Student: Which surface of the target does this nanobody cover?

Tutor: The target is a globin from Alphaproteobacteria. The nanobody covers a stretch near its N-terminus, the end of a middle helix with the loop and residues that follow, and one face of a helix near the C-terminus.

Student: Here is the target sequence: MATEAPALSPYDRIGGREVLRRITDRFYDLMDTDPAYAELRAMHAPDLSPMREALAGFLSGWCGGPRGWFEANPGKCMMSMHKPFPITRQTATQWADCMSRAIADAAPEDTEVADAMAQVLGQMAKGMARD

And here is the starting nanobody: QVQLVESGGGLVQPGGSLRLSCAASGRTFDDDDIQYMAWFRQAPGQGLEAVATIFIYLGLSYYADSVKGRFTISRDNSKNTLYLQMNSLRAEDTAVYYCAAAWLRDPGLDYWGQGTLVTVSS

Co-folded model of the target and the binder:
Amino acid sequence: MATEAPALSPYDRIGGREVLRRITDRFYDLMDTDPAYAELRAMHAPDLSPMREALAGFLSGWCGGPRGWFEANPGKCMMSMHKPFPITRQTATQWADCMSRAIADAAPEDTEVADAMAQVLGQMAKGMARD
Amino acid sequence: QVQLVESGGGLVQPGGSLRLSCAASGRTFDDDDIQYMAWFRQAPGQGLEAVATIFIYLGLSYYADSVKGRFTISRDNSKNTLYLQMNSLRAEDTAVYYCAAAWLRDPGLDYWGQGTLVTVSS
């Protein structure tokens, strides 16, 4: 039986691959350059290119779009990728704030999806804190 | 081995109501892992049409224009069951209805039930 993708997913509503790439690129640009995120930045390798690809791929499937990242990374999710590294309330708050700004700066036309993304991703980040 | 099993189909008169159920088994139900749960339908001689979808992570739902205001998708996490409440049924709603779902950590596999027939006829 042919498989149909869910119609008009949040991925499609936010603007698909192009807008998600704008969000993730802005997120890491802010993290790399704004001193407000220094502690978060210090947790990352000097080259952020792999993280840009990983986050864009994760968000694609997470929003109801293509699951290619999950196919290439079986058994992984945001929490399992962070299990070897301690996440504090400080760095989780920085992550949530940085992501909220990145979504706003990308200015997606569908504000319902954009607001839901910022809220849910922020709560996910804060839920990963271990201190 | 995930299984989806639909039930609740049957013969109903125009203007009537029917509730479809889809029980999932074979995997621990985990909101962090599921991408979507949905109802599709296929009328005789037609292609598949997405009827209603829940996108779990964002808490958003989608409905086809042809069913908005008449159909409601819902689920009961304690029973691991998806529902479709169909009100104000019309002849054009006659179809085999399929439950479908996908989990993020089982990529490349969308799971489908075997279908339940809904016939809307006088």

How should I read the trials?

Tutor: Structures and effects on binding alike are computed, not measured, and reflect a prediction model's view of the interface. Each trial makes one replacement in the parent, the best nanobody so far. Numbering is sequential along each chain, with no antibody scheme.

Student: What happens with leucine in place of Tyr36, in CDR1?

Tutor: Predicted binding is weaker, so the parent stays. Tyr36 rests against the target's Pro6, while the leucine variant has no reliable pose. Aromatic faces often pair well with proline rings, which may be what leucine misses.

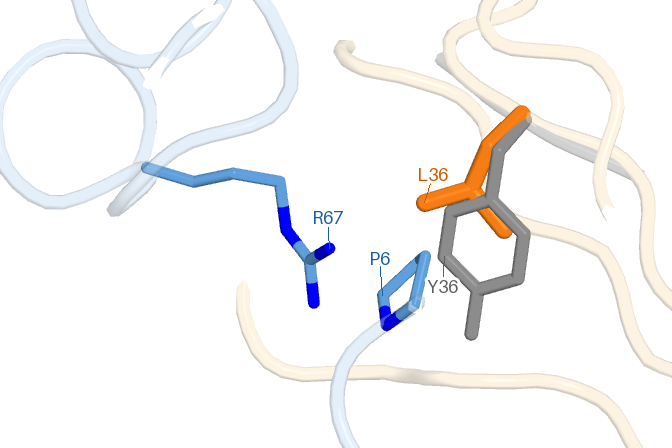
Leucine (orange) in place of Tyr36 (gray), laid onto the parent's pose, with target Pro6 and Arg67 in blue. Dashes in these pictures mark polar contacts in a single prediction; the text follows the consensus of the predictions, so the two can differ.

Student: And tryptophan in place of Phe55, in CDR2?

Tutor: It is predicted to boost binding, and this variant becomes the parent. Both rings touch the target's Pro6, Ser9, Pro10 and Gly64. With the partners unchanged, the larger indole plausibly covers this patch of small residues more fully.

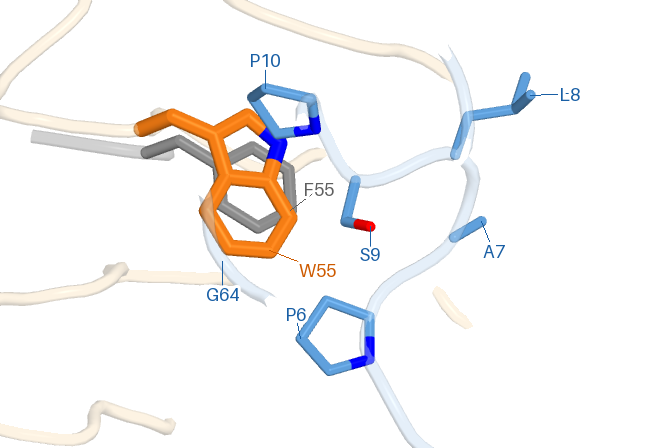
Tryptophan in place of Phe55, with target Pro6 through Pro10 and Gly64.

Student: What about tyrosine in place of Leu104, in CDR3?

Tutor: The predicted effect is strongly negative, and leucine stays. It nestles among the target's Gly61, Arg67 and Phe70, whereas the tyrosine variant cannot be placed with confidence. The long, rigid ring may not fit there.

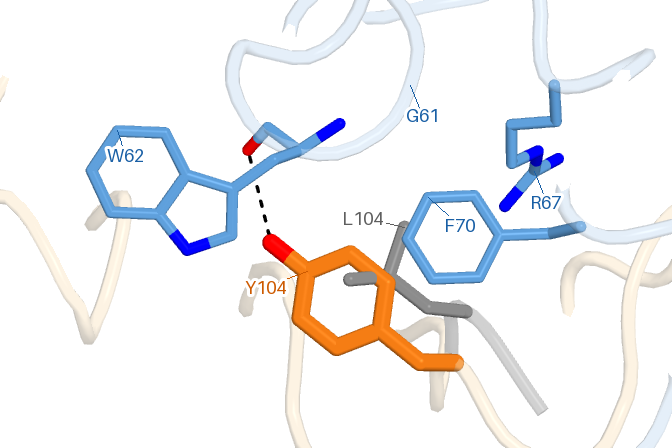
Tyrosine in place of Leu104, with target Gly61, Trp62, Arg67 and Phe70.

Student: Next door, how does serine in place of Trp103 fare?

Tutor: It is predicted to be very harmful and is dropped. Trp103 only grazes the target's Arg67. Serine makes a backbone hydrogen bond to that residue, and binder Arg105 reaches target Gly75. But binder Gln35 loses its packing against target Gly64 and Arg67 and its hydrogen bond to the Gly65 backbone. The tryptophan may therefore brace the nanobody's own loops.

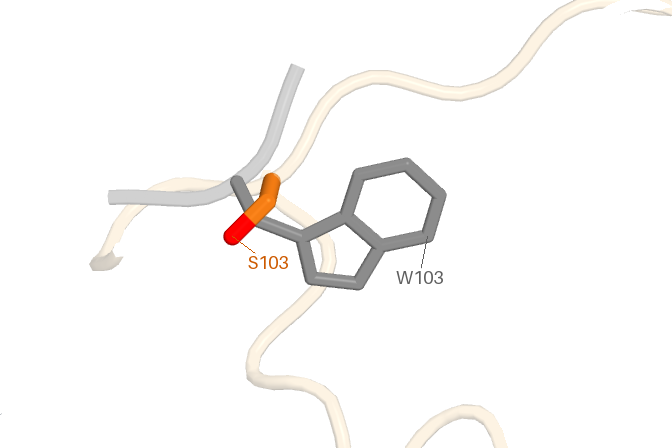
Serine in place of Trp103, with no target residue close enough to draw.

Student: What does aspartate in place of Leu60 do in CDR2?

Tutor: Predicted binding is far weaker, so leucine remains. It lies against the target's Pro10, Glu112 and Val113, and no dependable pose emerges with aspartate. A likely cost is trading nonpolar contact for a negative charge beside Glu112.

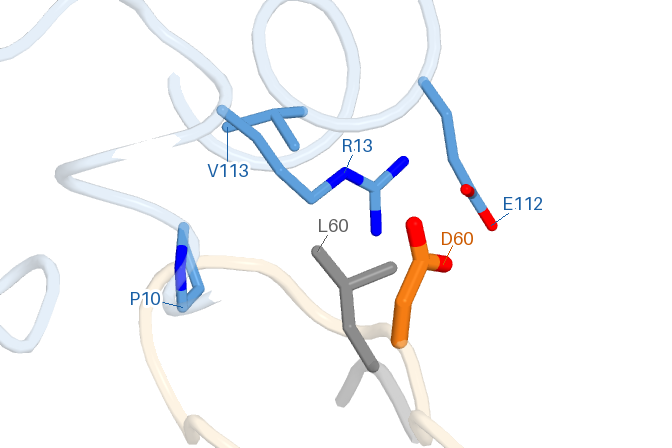
Aspartate in place of Leu60, laid onto the parent's pose, with target Pro10, Arg13, Glu112 and Val113.

Student: And asparagine in place of Leu104?

Tutor: This is predicted to diminish binding and is not kept. Asparagine still touches the target's Arg67 and Phe70 but lacks leucine's contact with Gly61, and binder Pro107 loses Phe70. Together with the tyrosine trial, this suggests a site suited to a medium-sized nonpolar side chain.

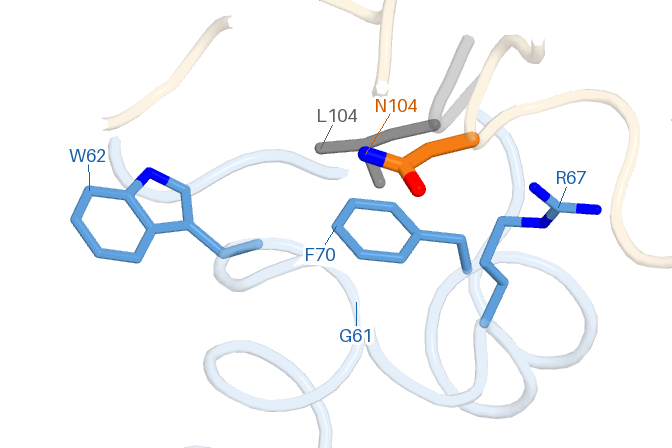
Asparagine in place of Leu104, with target Gly61, Trp62, Arg67 and Phe70.

Student: How about isoleucine in place of Tyr36?

Tutor: It is predicted to be very harmful, and tyrosine stays. The parent's contact with target Pro6 gives way to an uncertain pose. Both aliphatic replacements fall short, so hydrophobicity alone seems no substitute for tyrosine's ring.

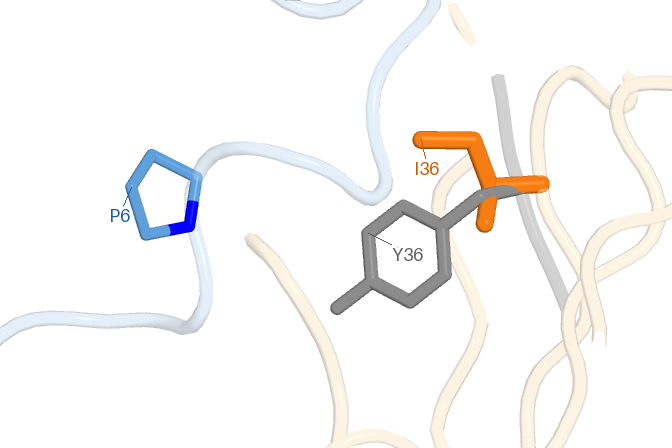
Isoleucine in place of Tyr36, with target Pro6.

Student: What comes of isoleucine in place of Thr53, in CDR2?

Tutor: Predicted binding is about the same, and the parent stands. Threonine touches the target's Pro6, while isoleucine just brushes Leu8. Binder Tyr36 and Trp55 also lose Pro6, and binder Leu48 loses target Glu4. The contacts do not explain why this costs so little, and they caution against making too much of Pro6.

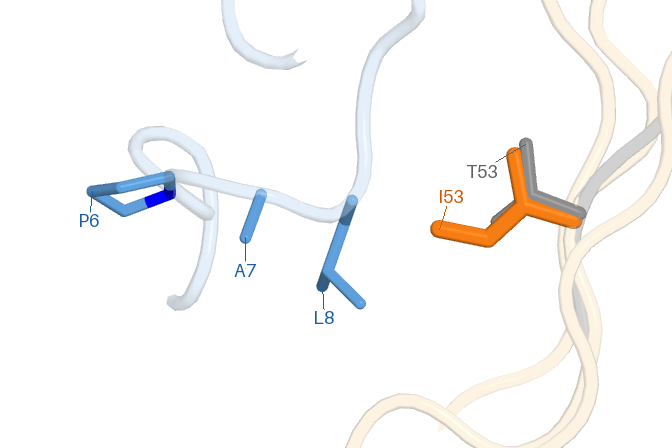
Isoleucine in place of Thr53, with target Pro6, Ala7 and Leu8.

Student: And glutamine in place of Tyr57, in the same loop?

Tutor: Predicted binding is far stronger, making this the new parent. Either residue leans on the target's Trp62. Elsewhere, binder Arg105 gains target Phe70 as binder Pro107 loses it, and binder Leu104 loses target Arg67. A slim, flexible polar side chain may sit more comfortably beside Trp62, though these contacts hardly account for so large a gain.

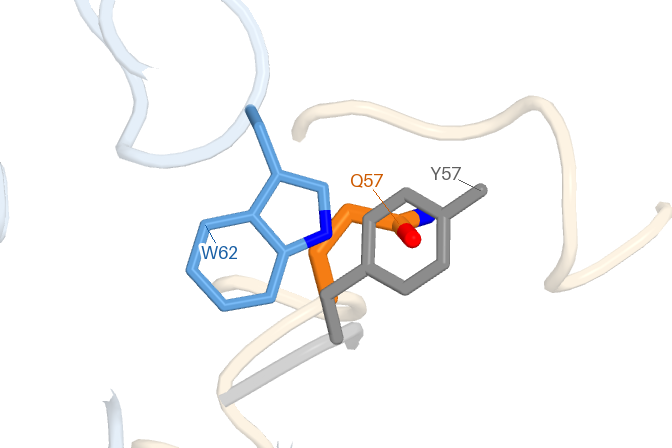
Glutamine in place of Tyr57, with target Trp62.

Student: What about tyrosine in place of Gly108, in CDR3?

Tutor: It is predicted to be harmless but no real help, so it is not adopted. Glycine scarcely reaches the target's Arg67. Tyrosine packs against and hydrogen-bonds to target Glu71, and binder Asp106 adds a backbone hydrogen bond to Arg67. Extra contacts need not improve a design.

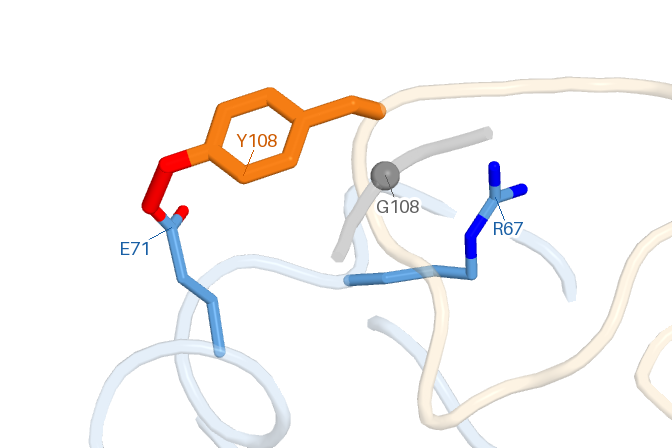
Tyrosine in place of Gly108, with target Arg67 and Glu71.

Student: How does glutamate in place of Leu60 turn out?

Tutor: The predicted effect is strongly negative, leaving the parent unchanged. In this parent, leucine meets the target's Glu112, Val113 and Ala116, while the glutamate variant has no trustworthy pose. Acids of both lengths fare badly, suggesting that this partly nonpolar, partly acidic helix face disfavors negative charge.

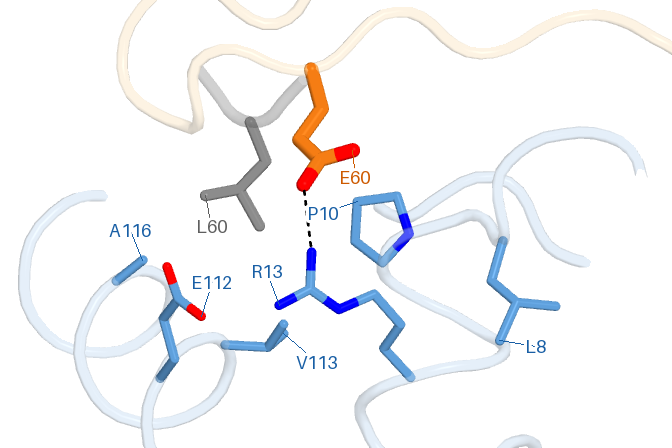
Glutamate in place of Leu60, with target residues including Glu112, Val113 and Ala116.

Student: And proline in place of Gly108?

Tutor: That is predicted to be helpful and is carried forward. Where glycine skims the target's Arg67, proline makes a backbone hydrogen bond to it and lies against Arg67, Phe70 and Glu71. Binder Leu104 regains Arg67, though binder Leu109 loses its backbone hydrogen bond there. Unlike glycine or tyrosine, proline tightly restricts the backbone, which may hold CDR3 in a suitable shape.

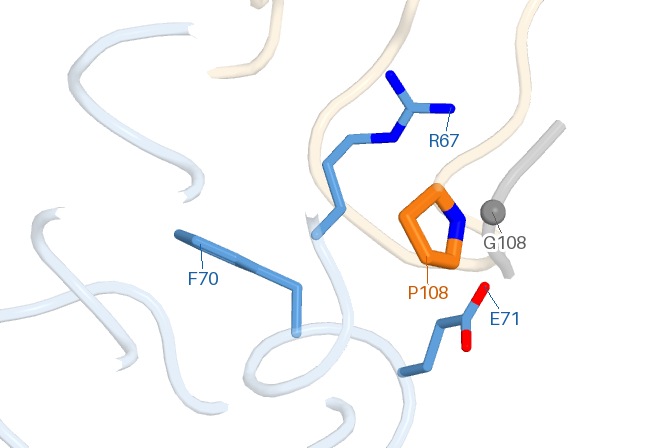
Proline in place of Gly108, the old binder laid onto the new pose, with target Arg67, Phe70 and Glu71.

Student: On this parent, what does serine in place of Trp103 do?

Tutor: Predicted binding is again far weaker, and tryptophan stays. Its faint touch on target Arg67 goes, and serine makes no lasting contact. Binder Gln35 gains a hydrogen bond to the target's Trp62 backbone, but loses its packing against Gly64 and its hydrogen bonds to Gly65 and Arg67. Both serine trials disturb Gln35, supporting an indirect role for Trp103.

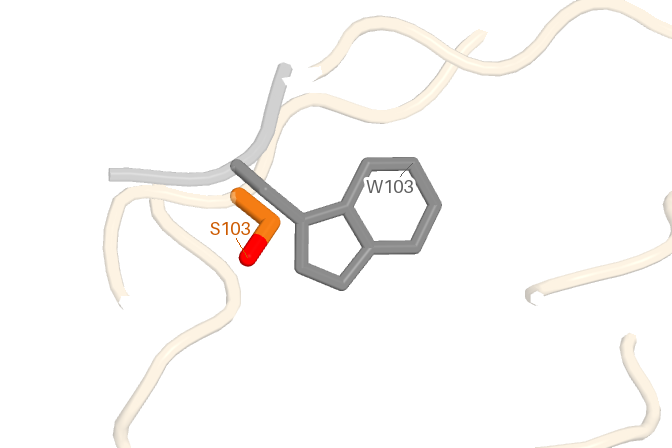
Serine in place of Trp103, with no target residue near enough to show.

Student: And valine in place of Arg105, also in CDR3?

Tutor: It is predicted to diminish binding sharply, so arginine remains. Arginine stretches along the target's Phe70 and Cys77, whereas short, branched valine only grazes Cys77. Binder Leu60 gains target Pro10. Binder Gln35 switches a hydrogen bond from the target's Gly65 backbone to Trp62's and stops packing against Gly64 and Arg67. Both the lost reach and that shift may contribute.

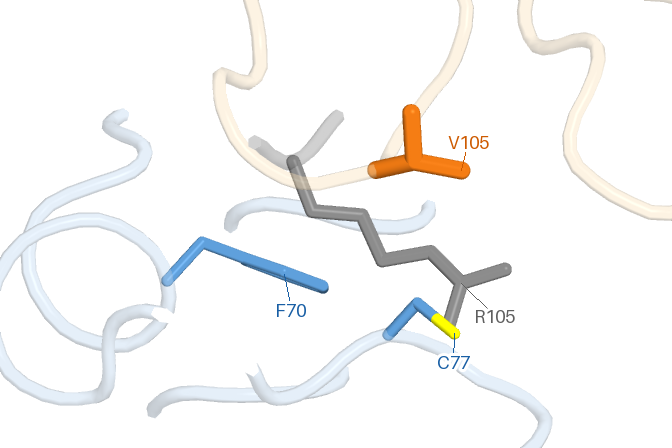
Valine in place of Arg105, with target Phe70 and Cys77.

Student: What about phenylalanine in place of Tyr62, in the nanobody's CDR2?

Tutor: The predicted effect is roughly neutral, and tyrosine is retained. Tyrosine touches the target's Ala7, while phenylalanine meets Leu8, Pro10 and Arg13. The hydroxyl appears dispensable, with either ring finding partners.

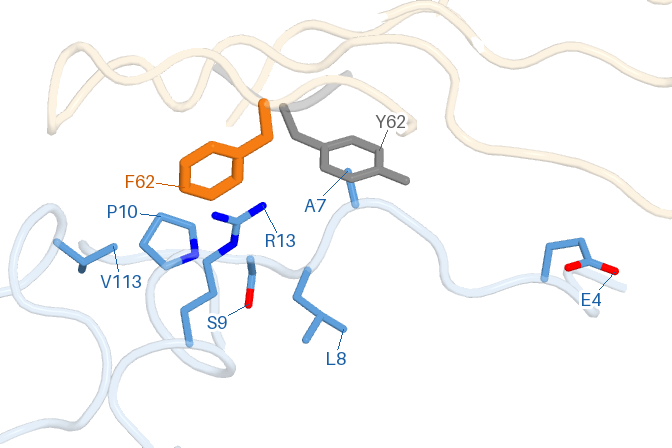
Phenylalanine in place of Tyr62, with target residues including Ala7, Leu8, Pro10 and Arg13.

Student: How does isoleucine in place of Gln57 fare?

Tutor: It is predicted to be very harmful, so glutamine stays. Both touch target Trp62, and binder Leu60 gains target Pro10, so the contacts leave the drop unexplained. Since glutamine outranks both tyrosine and isoleucine, its amide or unbranched stem may matter.

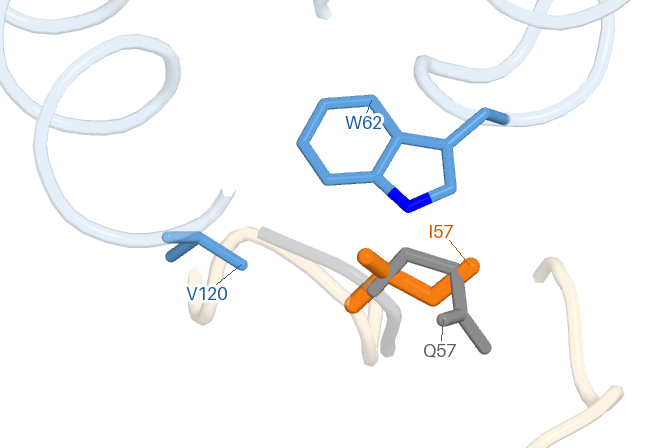
Isoleucine in place of Gln57, with target Trp62 and Val120.

Student: And aspartate in place of Gln35, in CDR1?

Tutor: Predicted binding is much weaker, and the replacement is dropped. Glutamine hydrogen-bonds to the target's Arg67 and the backbone of Gly61 and Gly65, while packing against Gly64 and Arg67. Aspartate yields no convincing pose. Being shorter and lacking an amide donor, it probably cannot sustain that network, even with a positive arginine nearby.

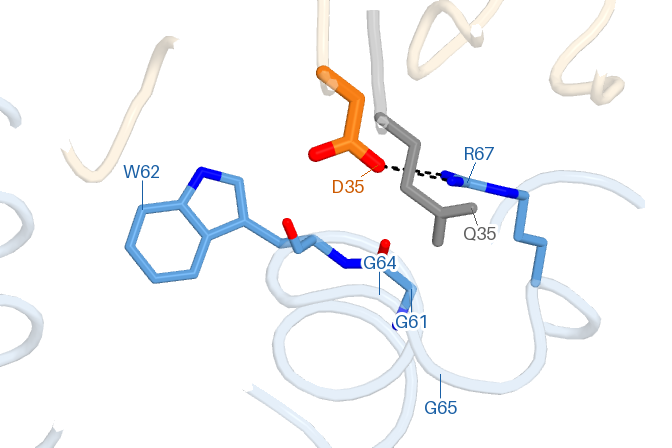
Aspartate in place of Gln35, with target Gly61, Trp62, Gly64, Gly65 and Arg67.

Student: What happens with glutamine in place of Leu58, in CDR2?

Tutor: The predicted effect is strongly negative, so leucine stays. It sits in a nonpolar cluster of the target's Pro10, Trp62, Ala116, Met117 and Val120, whereas the glutamine variant's placement is uncertain. Burying an amide there would likely cost hydrogen bonds to water with little in return.

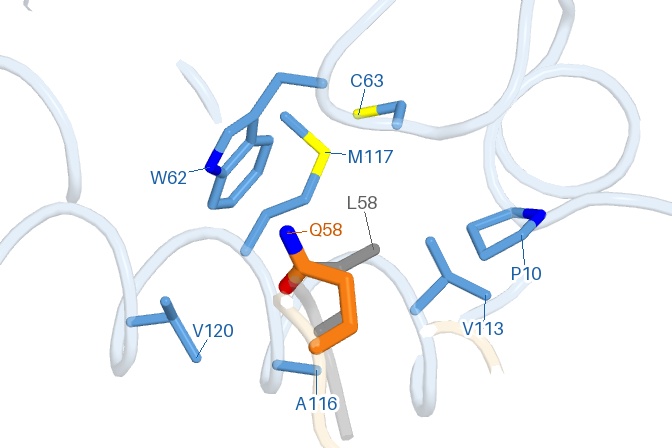
Glutamine in place of Leu58, laid onto the parent's pose, with target residues including Pro10, Trp62, Ala116, Met117 and Val120.

Student: Which design ranks best overall?

Tutor: The one carrying Trp55, Gln57 and Pro108, whose predicted binding is far stronger than the starting nanobody's and whose interface is modelled with confidence. Its sequence is: QVQLVESGGGLVQPGGSLRLSCAASGRTFDDDDIQYMAWFRQAPGQGLEAVATIWIQLGLSYYADSVKGRFTISRDNSKNTLYLQMNSLRAEDTAVYYCAAAWLRDPPLDYWGQGTLVTVSS

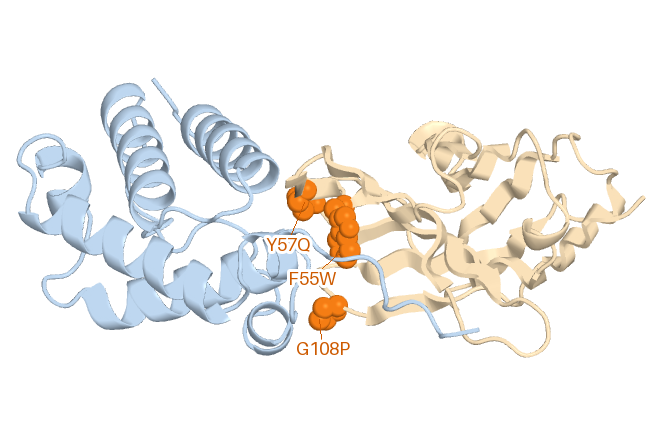
The final complex, with the target pale blue, the binder pale orange and side chains that differ from the start as orange spheres.

Student: So what does this target want from a binder?

Tutor: The predictions favor glutamine at binder position 35 to hydrogen-bond with the target's stretch from Gly61 to Arg67. In CDR2, they favor a broad aromatic at 55, glutamine at 57, and leucines at 58 and 60 for the nonpolar cluster and adjoining helix face. In CDR3, they favor leucine at 104, long-reaching arginine at 105 and proline at 108, gathered around target Phe70. Binder Asp110 forms a salt bridge with target Arg67, though no trial tests it.

They also favor keeping the binder's aromatic Tyr36 and Trp103, despite little direct contact, while isoleucine at 53 and phenylalanine at 62 are tolerated. They argue against acids at 35 or 60, a polar amide at 58 or 104, tyrosine or isoleucine at 57, a bulky ring at 104 and short valine at 105.